The target is a bacterial plasmid stabilization protein. Its binding site spans a helix face, a strand and the adjoining loops.

Target sequence: MSQIVWLPDALMDVERLRAFLQEKNPKAAARAGQTLRDGASALAGFPQIGRPMNDGSERRELFLPFGAGAYVLRYRINGDTVVIIRVWHSKEKREA

The binder is an antibody Fv, with its heavy chain (HC) and light chain (LC) each numbered sequentially.

Starting design: VH: QVQLQESGPGLVKPSQTLSLTCSFSGFSIATSDYIYGWIRQPSGKGLEWLAYISWDDSKYYNPSLKSRLTISKDTSKNQVSLKITSVTAADTAVYFCARLDNIAAAYWGQGTLVTVSS VL: DIQMTQSTSSLSASVGDRVTITCRASQRVNKFLAWYQQKPGKAVKLLIYYASSLQSGVPSRFSGSGSGTDYTLTISSLQQEDFATYFCQQYYNLPLTFGQGTKLEIK

Computed backbone of the complex, before any changes:
Amino acid sequence: MSQIVWLPDALMDVERLRAFLQEKNPKAAARAGQTLRDGASALAGFPQIGRPMNDGSERRELFLPFGAGAYVLRYRINGDTVVIIRVWHSKEKREA
Amino acid sequence: QVQLQESGPGLVKPSQTLSLTCSFSGFSIATSDYIYGWIRQPSGKGLEWLAYISWDDSKYYNPSLKSRLTISKDTSKNQVSLKITSVTAADTAVYFCARLDNIAAAYWGQGTLVTVSS
Amino acid sequence: DIQMTQSTSSLSASVGDRVTITCRASQRVNKFLAWYQQKPGKAVKLLIYYASSLQSGVPSRFSGSGSGTDYTLTISSLQQEDFATYFCQQYYNLPLTFGQGTKLEIK
Repeated sequence: MSQIVWLPDALMDVERLRAFLQEKNPKAAARAGQTLRDGASALAGFPQIGRPMNDGSERRELFLPFGAGAYVLRYRINGDTVVIIRVWHSKEKREA
Repeated sequence: QVQLQESGPGLVKPSQTLSLTCSFSGFSIATSDYIYGWIRQPSGKGLEWLAYISWDDSKYYNPSLKSRLTISKDTSKNQVSLKITSVTAADTAVYFCARLDNIAAAYWGQGTLVTVSS
Repeated sequence: DIQMTQSTSSLSASVGDRVTITCRASQRVNKFLAWYQQKPGKAVKLLIYYASSLQSGVPSRFSGSGSGTDYTLTISSLQQEDFATYFCQQYYNLPLTFGQGTKLEIK
């Protein structure tokens, strides 16, 4: 099992995404948090499960169905460590 | 359209090496970012993952067979291959190749029967 | 290794019946679970991924549910063409492992 490290930007992304849901639907915000934690756990057990980005980088993205959309975990693999770089919702414009 | 086709010897004698090839059409493994694998099914039994290889050449072998398995990719021929050394009757099975899309094995070949017999 | 158990190896039902097939994992697989349909001489078909997401081209009578360790595949109104063997598979942790299969026979 690989270790999981969350970069500061990824932690800020998680809070942004939870805060977006928290005021409208606290139960959905809790489910979103669990979905992201479960996704990170899957990366620890199967780091190659995410699709490589088509940009020549070593980065990958894991899509996690949620409601009518998905959450996206952007990450890279450094040896036995999975580094989560950013987190997006599928309806957001993702930065390079 | 995406198609996978297994090719194998049909009959192999015990102690020999079993060589299998999966040919892909409808996409290029050289420019794609998928994971490719081999699964087998002995007659009347369950499915067993054998090995996978990703687009970046990372490899995983099932620990129960890993010393006998070699998976490789030939991007110029659009093929993935598996070798199993020192075969016995226990290696008699239908062998499938598959492509993982995102999360699960979305495309499978039809399978090729390999019988290990004297 | 995560063991996947399908407690029922064979199940008989009639056209029009609602059929439920179960699958249990020896440890949590957290919805990283797929269901496949296998017919003799044909390529295996992916039906459901991520426990409940329907694969493109699969009839809506197929549905999946579950979380943690316990998962089900449901066929809401069985059709003649649904005679097949159904496998669950986890992809949460390596090695990838399958249930033993449930053969669905139509009366």

At the start, HC D33 and HC D56 form salt bridges with target R51 and R60, respectively. HC Y52, LC L94 and LC L96 surround target F46, while other LC residues cover the target helix around A42 and the strand at L64 and P65. All structures and outcomes here are computed rather than measured, and may be mistaken.

## Variant 1: HC I103L and LC Y92N

After HC I103L and LC Y92N, the predicted interface is far less stable than that of the starting design. LC Y92 originally rests against target S41 and A42, while HC I103 has no consistent contact. The variant cannot be placed reliably on the target. Losing the aromatic cover over the helix is a plausible cause, though the two mutations are not separated.

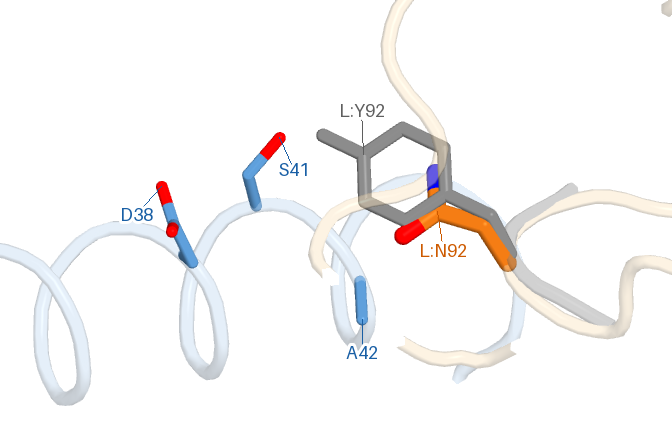
LC Y92N near target D38, S41 and A42, with the old side chain gray, the new one orange and target residues blue. Throughout, dashed lines are the polar contacts of just the one model drawn; some don't hold up in repeat predictions, and the text doesn't count them.

## Variant 2: LC N30Q/Y92H/N93I

The starting design is altered by LC N30Q/Y92H/N93I, and its modelled grip loosens. The original residues line the target helix: LC N30 on D38, LC Y92 on S41 and A42, and LC N93 on G45. No dependable pose emerges for their replacements, so a poorer fit along the helix is only an inference.

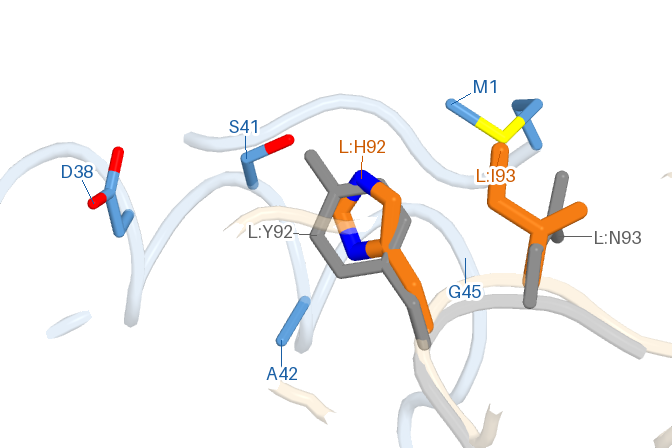
LC Y92H/N93I with target M1, D38, S41, A42 and G45.

## Variant 3: HC D56Y and LC Y50F/S53D

After HC D56Y and LC Y50F/S53D, the binder is expected to show a large loss in affinity relative to the start. Tyrosine cannot reproduce the salt bridge from HC D56 to target R60. The LC mutations remove a hydroxyl near target L64 and P65 and add a charge near P65. Any of these could matter, and the new pose is uncertain.

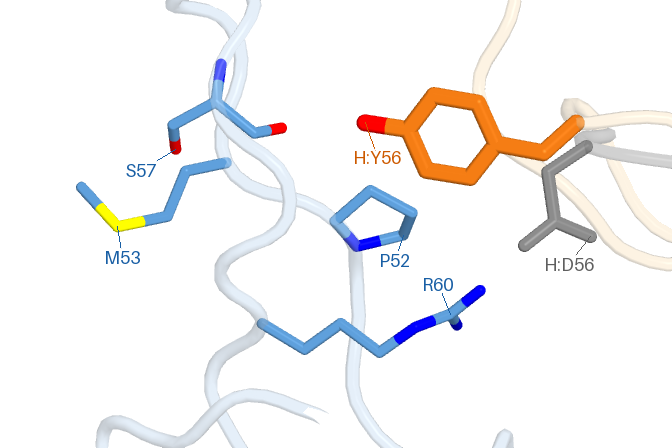
HC D56Y, overlaid on the earlier pose, with target P52, M53, S57 and R60.

## Variant 4: HC D33L and LC L94K

HC D33L and LC L94K are predicted to leave the binder holding the target far less tightly than the start does. The new contacts cannot be assigned with confidence. A likely difficulty is mismatched chemistry: leucine offers target R51 no polar partner, and lysine brings a charge to the nonpolar contact with target F46.

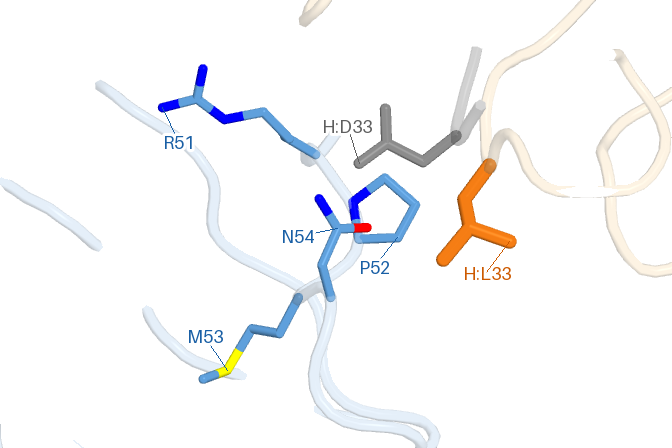
HC D33L beside target R51, P52, M53 and N54.

## Variant 5: LC Y50L/Y92A/L96M

With LC Y50L/Y92A/L96M in place, computed binding falls sharply, and the start remains the best design so far. One ring is lost from target L64 and P65, another from target S41 and A42, and a leucine against target F46 becomes a more flexible methionine. The pose is unresolved, but reduced packing is a reasonable explanation.

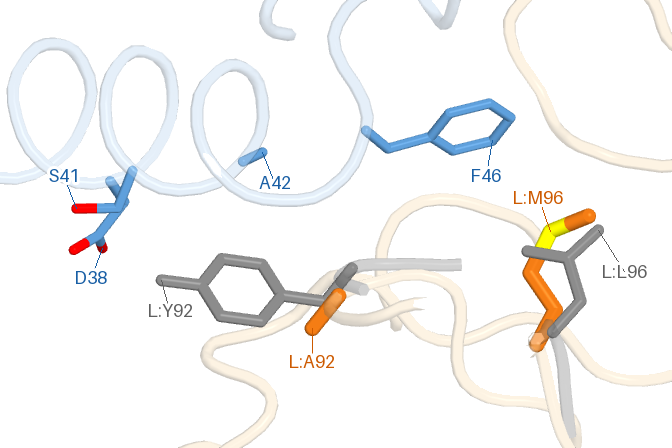
LC Y92A/L96M, overlaid on the earlier pose, with target D38, S41, A42 and F46.

## Variant 6: LC S53Y

The LC S53Y variant's affinity is estimated to be much higher than that of the start. Serine only grazes target P65, whereas tyrosine lies against it and hydrogen-bonds to the backbone of target F66 and G67. LC F32 also gains contact with target D38. Tyrosine seems to suit this spot because its ring covers the proline while its hydroxyl can reach the loop beyond. The mutation is carried forward.

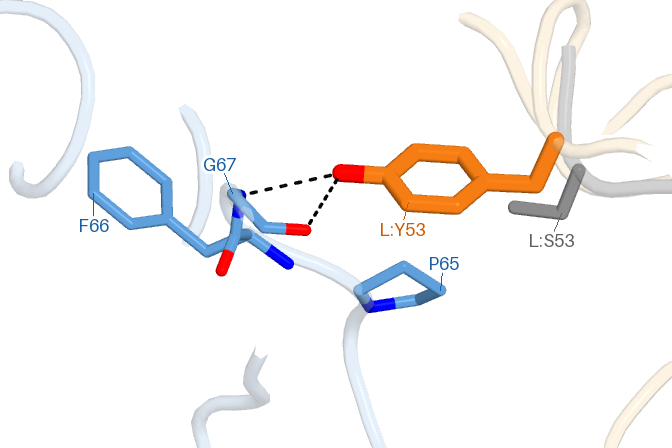
LC S53Y beside target P65, F66 and G67.

## Variant 7: HC S58N and LC Y49G/Y53E

The modelled interface after HC S58N and LC Y49G/Y53E is less stable than in the best design so far. LC E53 still meets target P65 but loses the backbone hydrogen bonds, and framework residue LC G49 no longer brushes that proline. HC N58 trades a hydrogen bond to target R60 for a glancing contact with Q48. Packing of HC Y34 on target R51 and LC F32 on target D38 also disappears, so the cost may be shared.

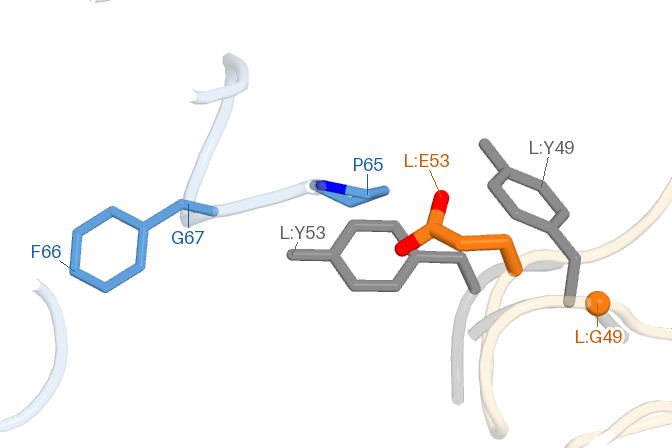
LC Y49G/Y53E with target P65, F66 and G67.

## Variant 8: LC N30Y/Y92F

The binder is altered by LC N30Y/Y92F, and its predicted grip is looser than that of variant 6. LC Y30 still touches target D38, and LC F92 still covers target S41 and A42. These unchanged contacts do not explain the loss.

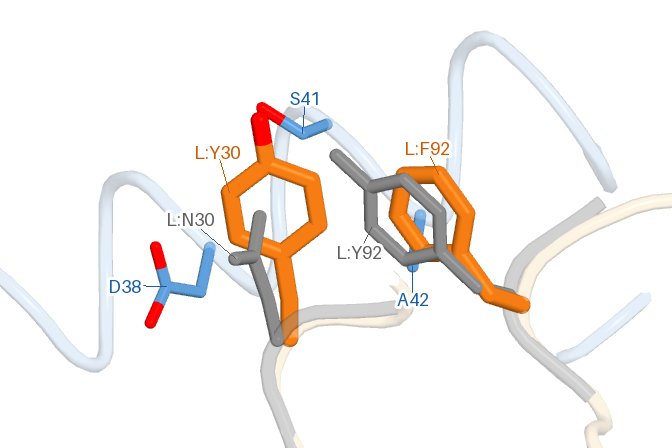
LC N30Y/Y92F with target D38, S41 and A42.

## Variant 9: HC W55I and LC Y91S

After HC W55I and LC Y91S, the binder is expected to show a large gain in affinity over variant 6. HC I55 keeps the contact with target P52, while LC S91 gives up packing on target I49 and only skims it and F46. Elsewhere, HC I35 now meets target I49, HC Y52 rests against target Q48, and HC N102 hydrogen-bonds to the target F63 backbone. Removing bulky rings may let the HC settle closer, though neither mutation is tested alone. Both are carried forward.

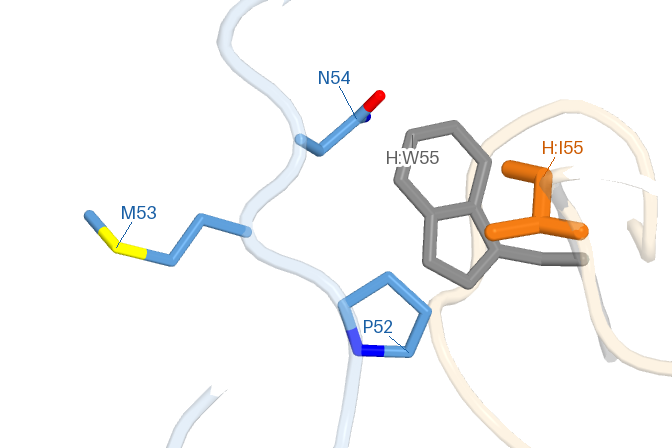
HC W55I beside target P52, M53 and N54.

## Variant 10: HC Y34Q/N102W and LC N30H

HC Y34Q/N102W and LC N30H are predicted to leave the binder attached far less tightly than variant 9. HC Q34 retains little of the tyrosine's contact with target R51. HC W102 lies against target R51 and F63 but lacks the backbone hydrogen bond, and HC D33 loses its packing on target P52. New hydrogen bonds from LC H30 to target D38 and LC Y92 to target S41 apparently fail to compensate.

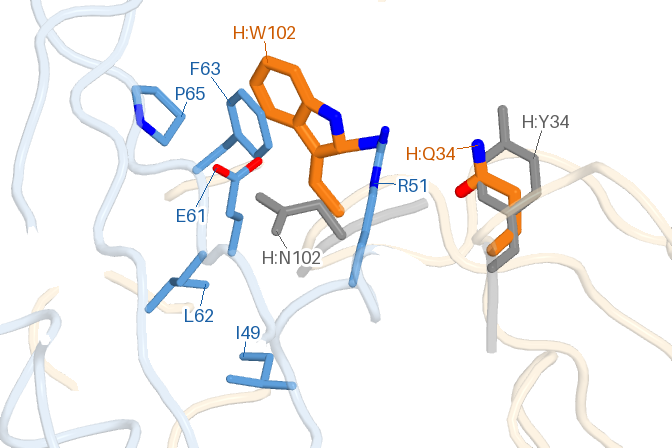
HC Y34Q/N102W with target I49, R51, E61, L62, F63 and P65.

## Variant 11: HC L100M

With HC L100M in place, computed binding stays about level with the best design so far. Neither side chain makes lasting contact with the target, which probably explains why this conservative swap matters so little. Leucine is retained.

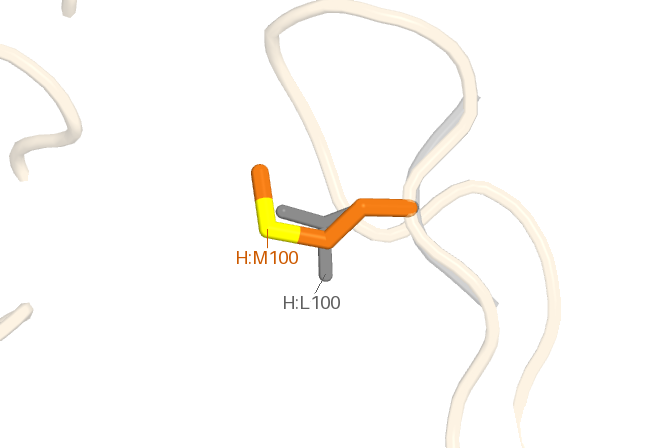
HC L100M, with no target residue close enough to be drawn.

## Variant 12: HC I55V and LC Y50S

With HC I55V and LC Y50S, affinity is estimated to be far lower than that of variant 9. HC V55 still touches target P52 and LC S50 still touches target P65, so the contact partners alone offer no explanation. Serine can cover much less of a proline than tyrosine can, making LC Y50S the likelier, though unproven, cause.

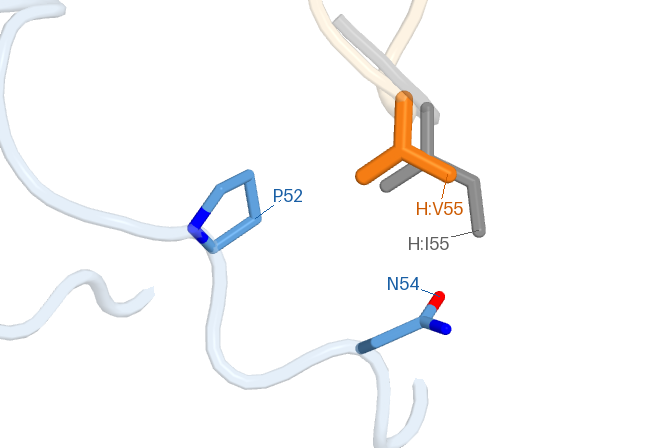
HC I55V beside target P52 and N54.

## Variant 13: HC N102P and LC N30Y

After HC N102P and LC N30Y, the predicted interface is less stable than that of variant 9. HC P102 touches target R51 but gives up both the packing and the backbone hydrogen bond at target F63. LC Y30 stays on target D38, and LC Y92 gains a hydrogen bond to target S41. Proline's inability to donate a hydrogen bond may contribute, although LC N30Y also appears in an earlier losing variant.

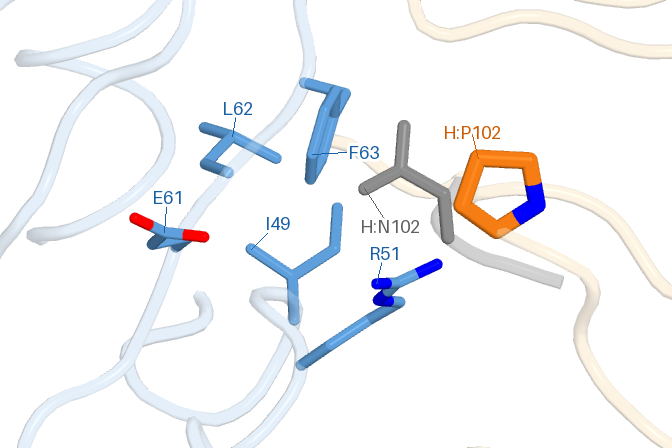
HC N102P with target I49, R51, E61, L62 and F63.

## Variant 14: HC D33S/I55S and LC L94Q

The binder is altered by HC D33S/I55S and LC L94Q, and its modelled grip tightens relative to variant 9. HC S33 replaces the salt bridge to target R51 with side-chain and backbone hydrogen bonds, while staying against P52. HC S55 leaves target P52 to hydrogen-bond with target N54, which the HC S32 backbone now also engages. LC Q94 preserves the backbone bond to target G45 and the contact with F46, while HC Y52 loses its packing on target Q48. The small polar residues plausibly fit the target loop better, but their separate effects are unknown. All three mutations are carried forward.

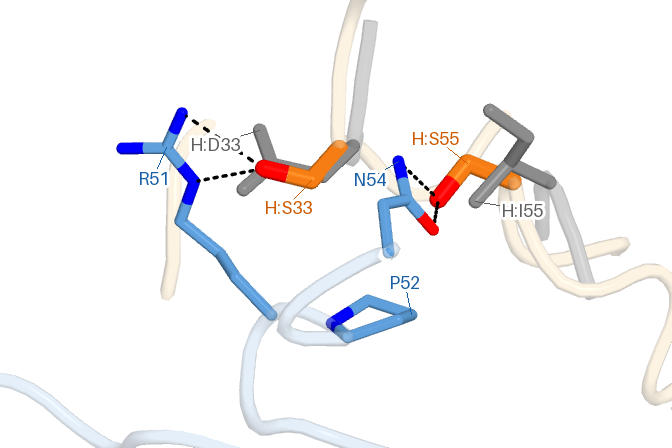
HC D33S/I55S with target R51, P52 and N54.

## Variant 15: HC I103M

After HC I103M, the binder is expected to show roughly the same affinity as variant 14. Methionine sits against target I49, as isoleucine does. LC F32 gains contact with target I49 and LC Q94 hydrogen-bonds to target Q48, but HC S33 loses a hydrogen bond to target R51. These shifts may cancel, and isoleucine is retained.

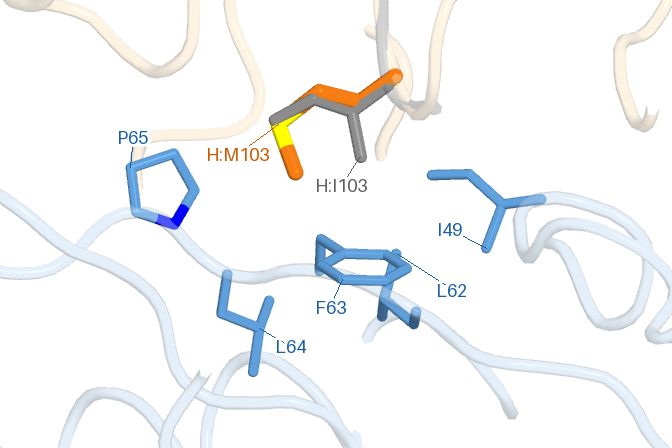
HC I103M with target I49, L62, F63, L64 and P65.

## What the target favors

Variant 14 is the best design overall, with predicted binding far stronger than at the start. It carries HC D33S/W55S and LC S53Y/Y91S/L94Q.

Final design: VH: QVQLQESGPGLVKPSQTLSLTCSFSGFSIATSSYIYGWIRQPSGKGLEWLAYISSDDSKYYNPSLKSRLTISKDTSKNQVSLKITSVTAADTAVYFCARLDNIAAAYWGQGTLVTVSS VL: DIQMTQSTSSLSASVGDRVTITCRASQRVNKFLAWYQQKPGKAVKLLIYYASYLQSGVPSRFSGSGSGTDYTLTISSLQQEDFATYFCQQSYNQPLTFGQGTKLEIK

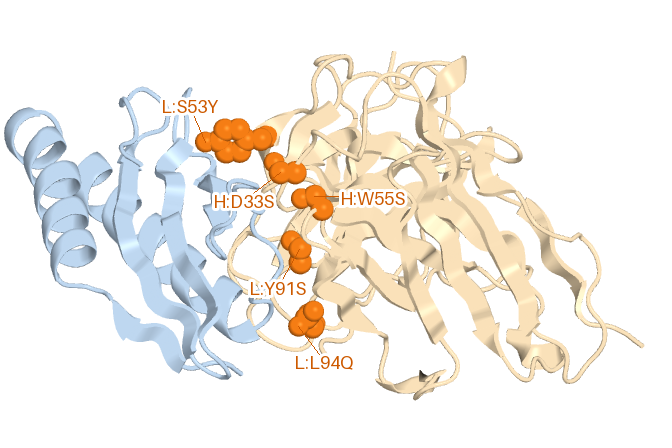
The final complex, with the target pale blue, the binder pale orange and side chains that differ from the start as orange spheres.

The predictions most clearly favor tyrosine at LC 53, where it covers target P65 and bonds to the F66 and G67 backbone. The other preferences rest on combined mutations and are less certain. They support keeping LC Y50 on target P65, LC Y92 on the target helix and HC Y34 on target R51. The favored design also retains LC F32 on the helix, HC Y52 and LC L96 around target F46, and aliphatic side chains at HC 35 and 103 against target I49.

Among polar contacts, the predictions favor serines at HC 33 and 55 for target R51 and N54, HC D56 and HC S58 for target R60, and HC N102 for the target F63 backbone. They disfavor combinations that strip the rings from LC 50, 53 or 92, or that put side chains unable to keep those polar interactions at HC 33, 56 or 102. Bulk does not help everywhere, since the best predicted designs do without the large aromatics at HC 55 and LC 91.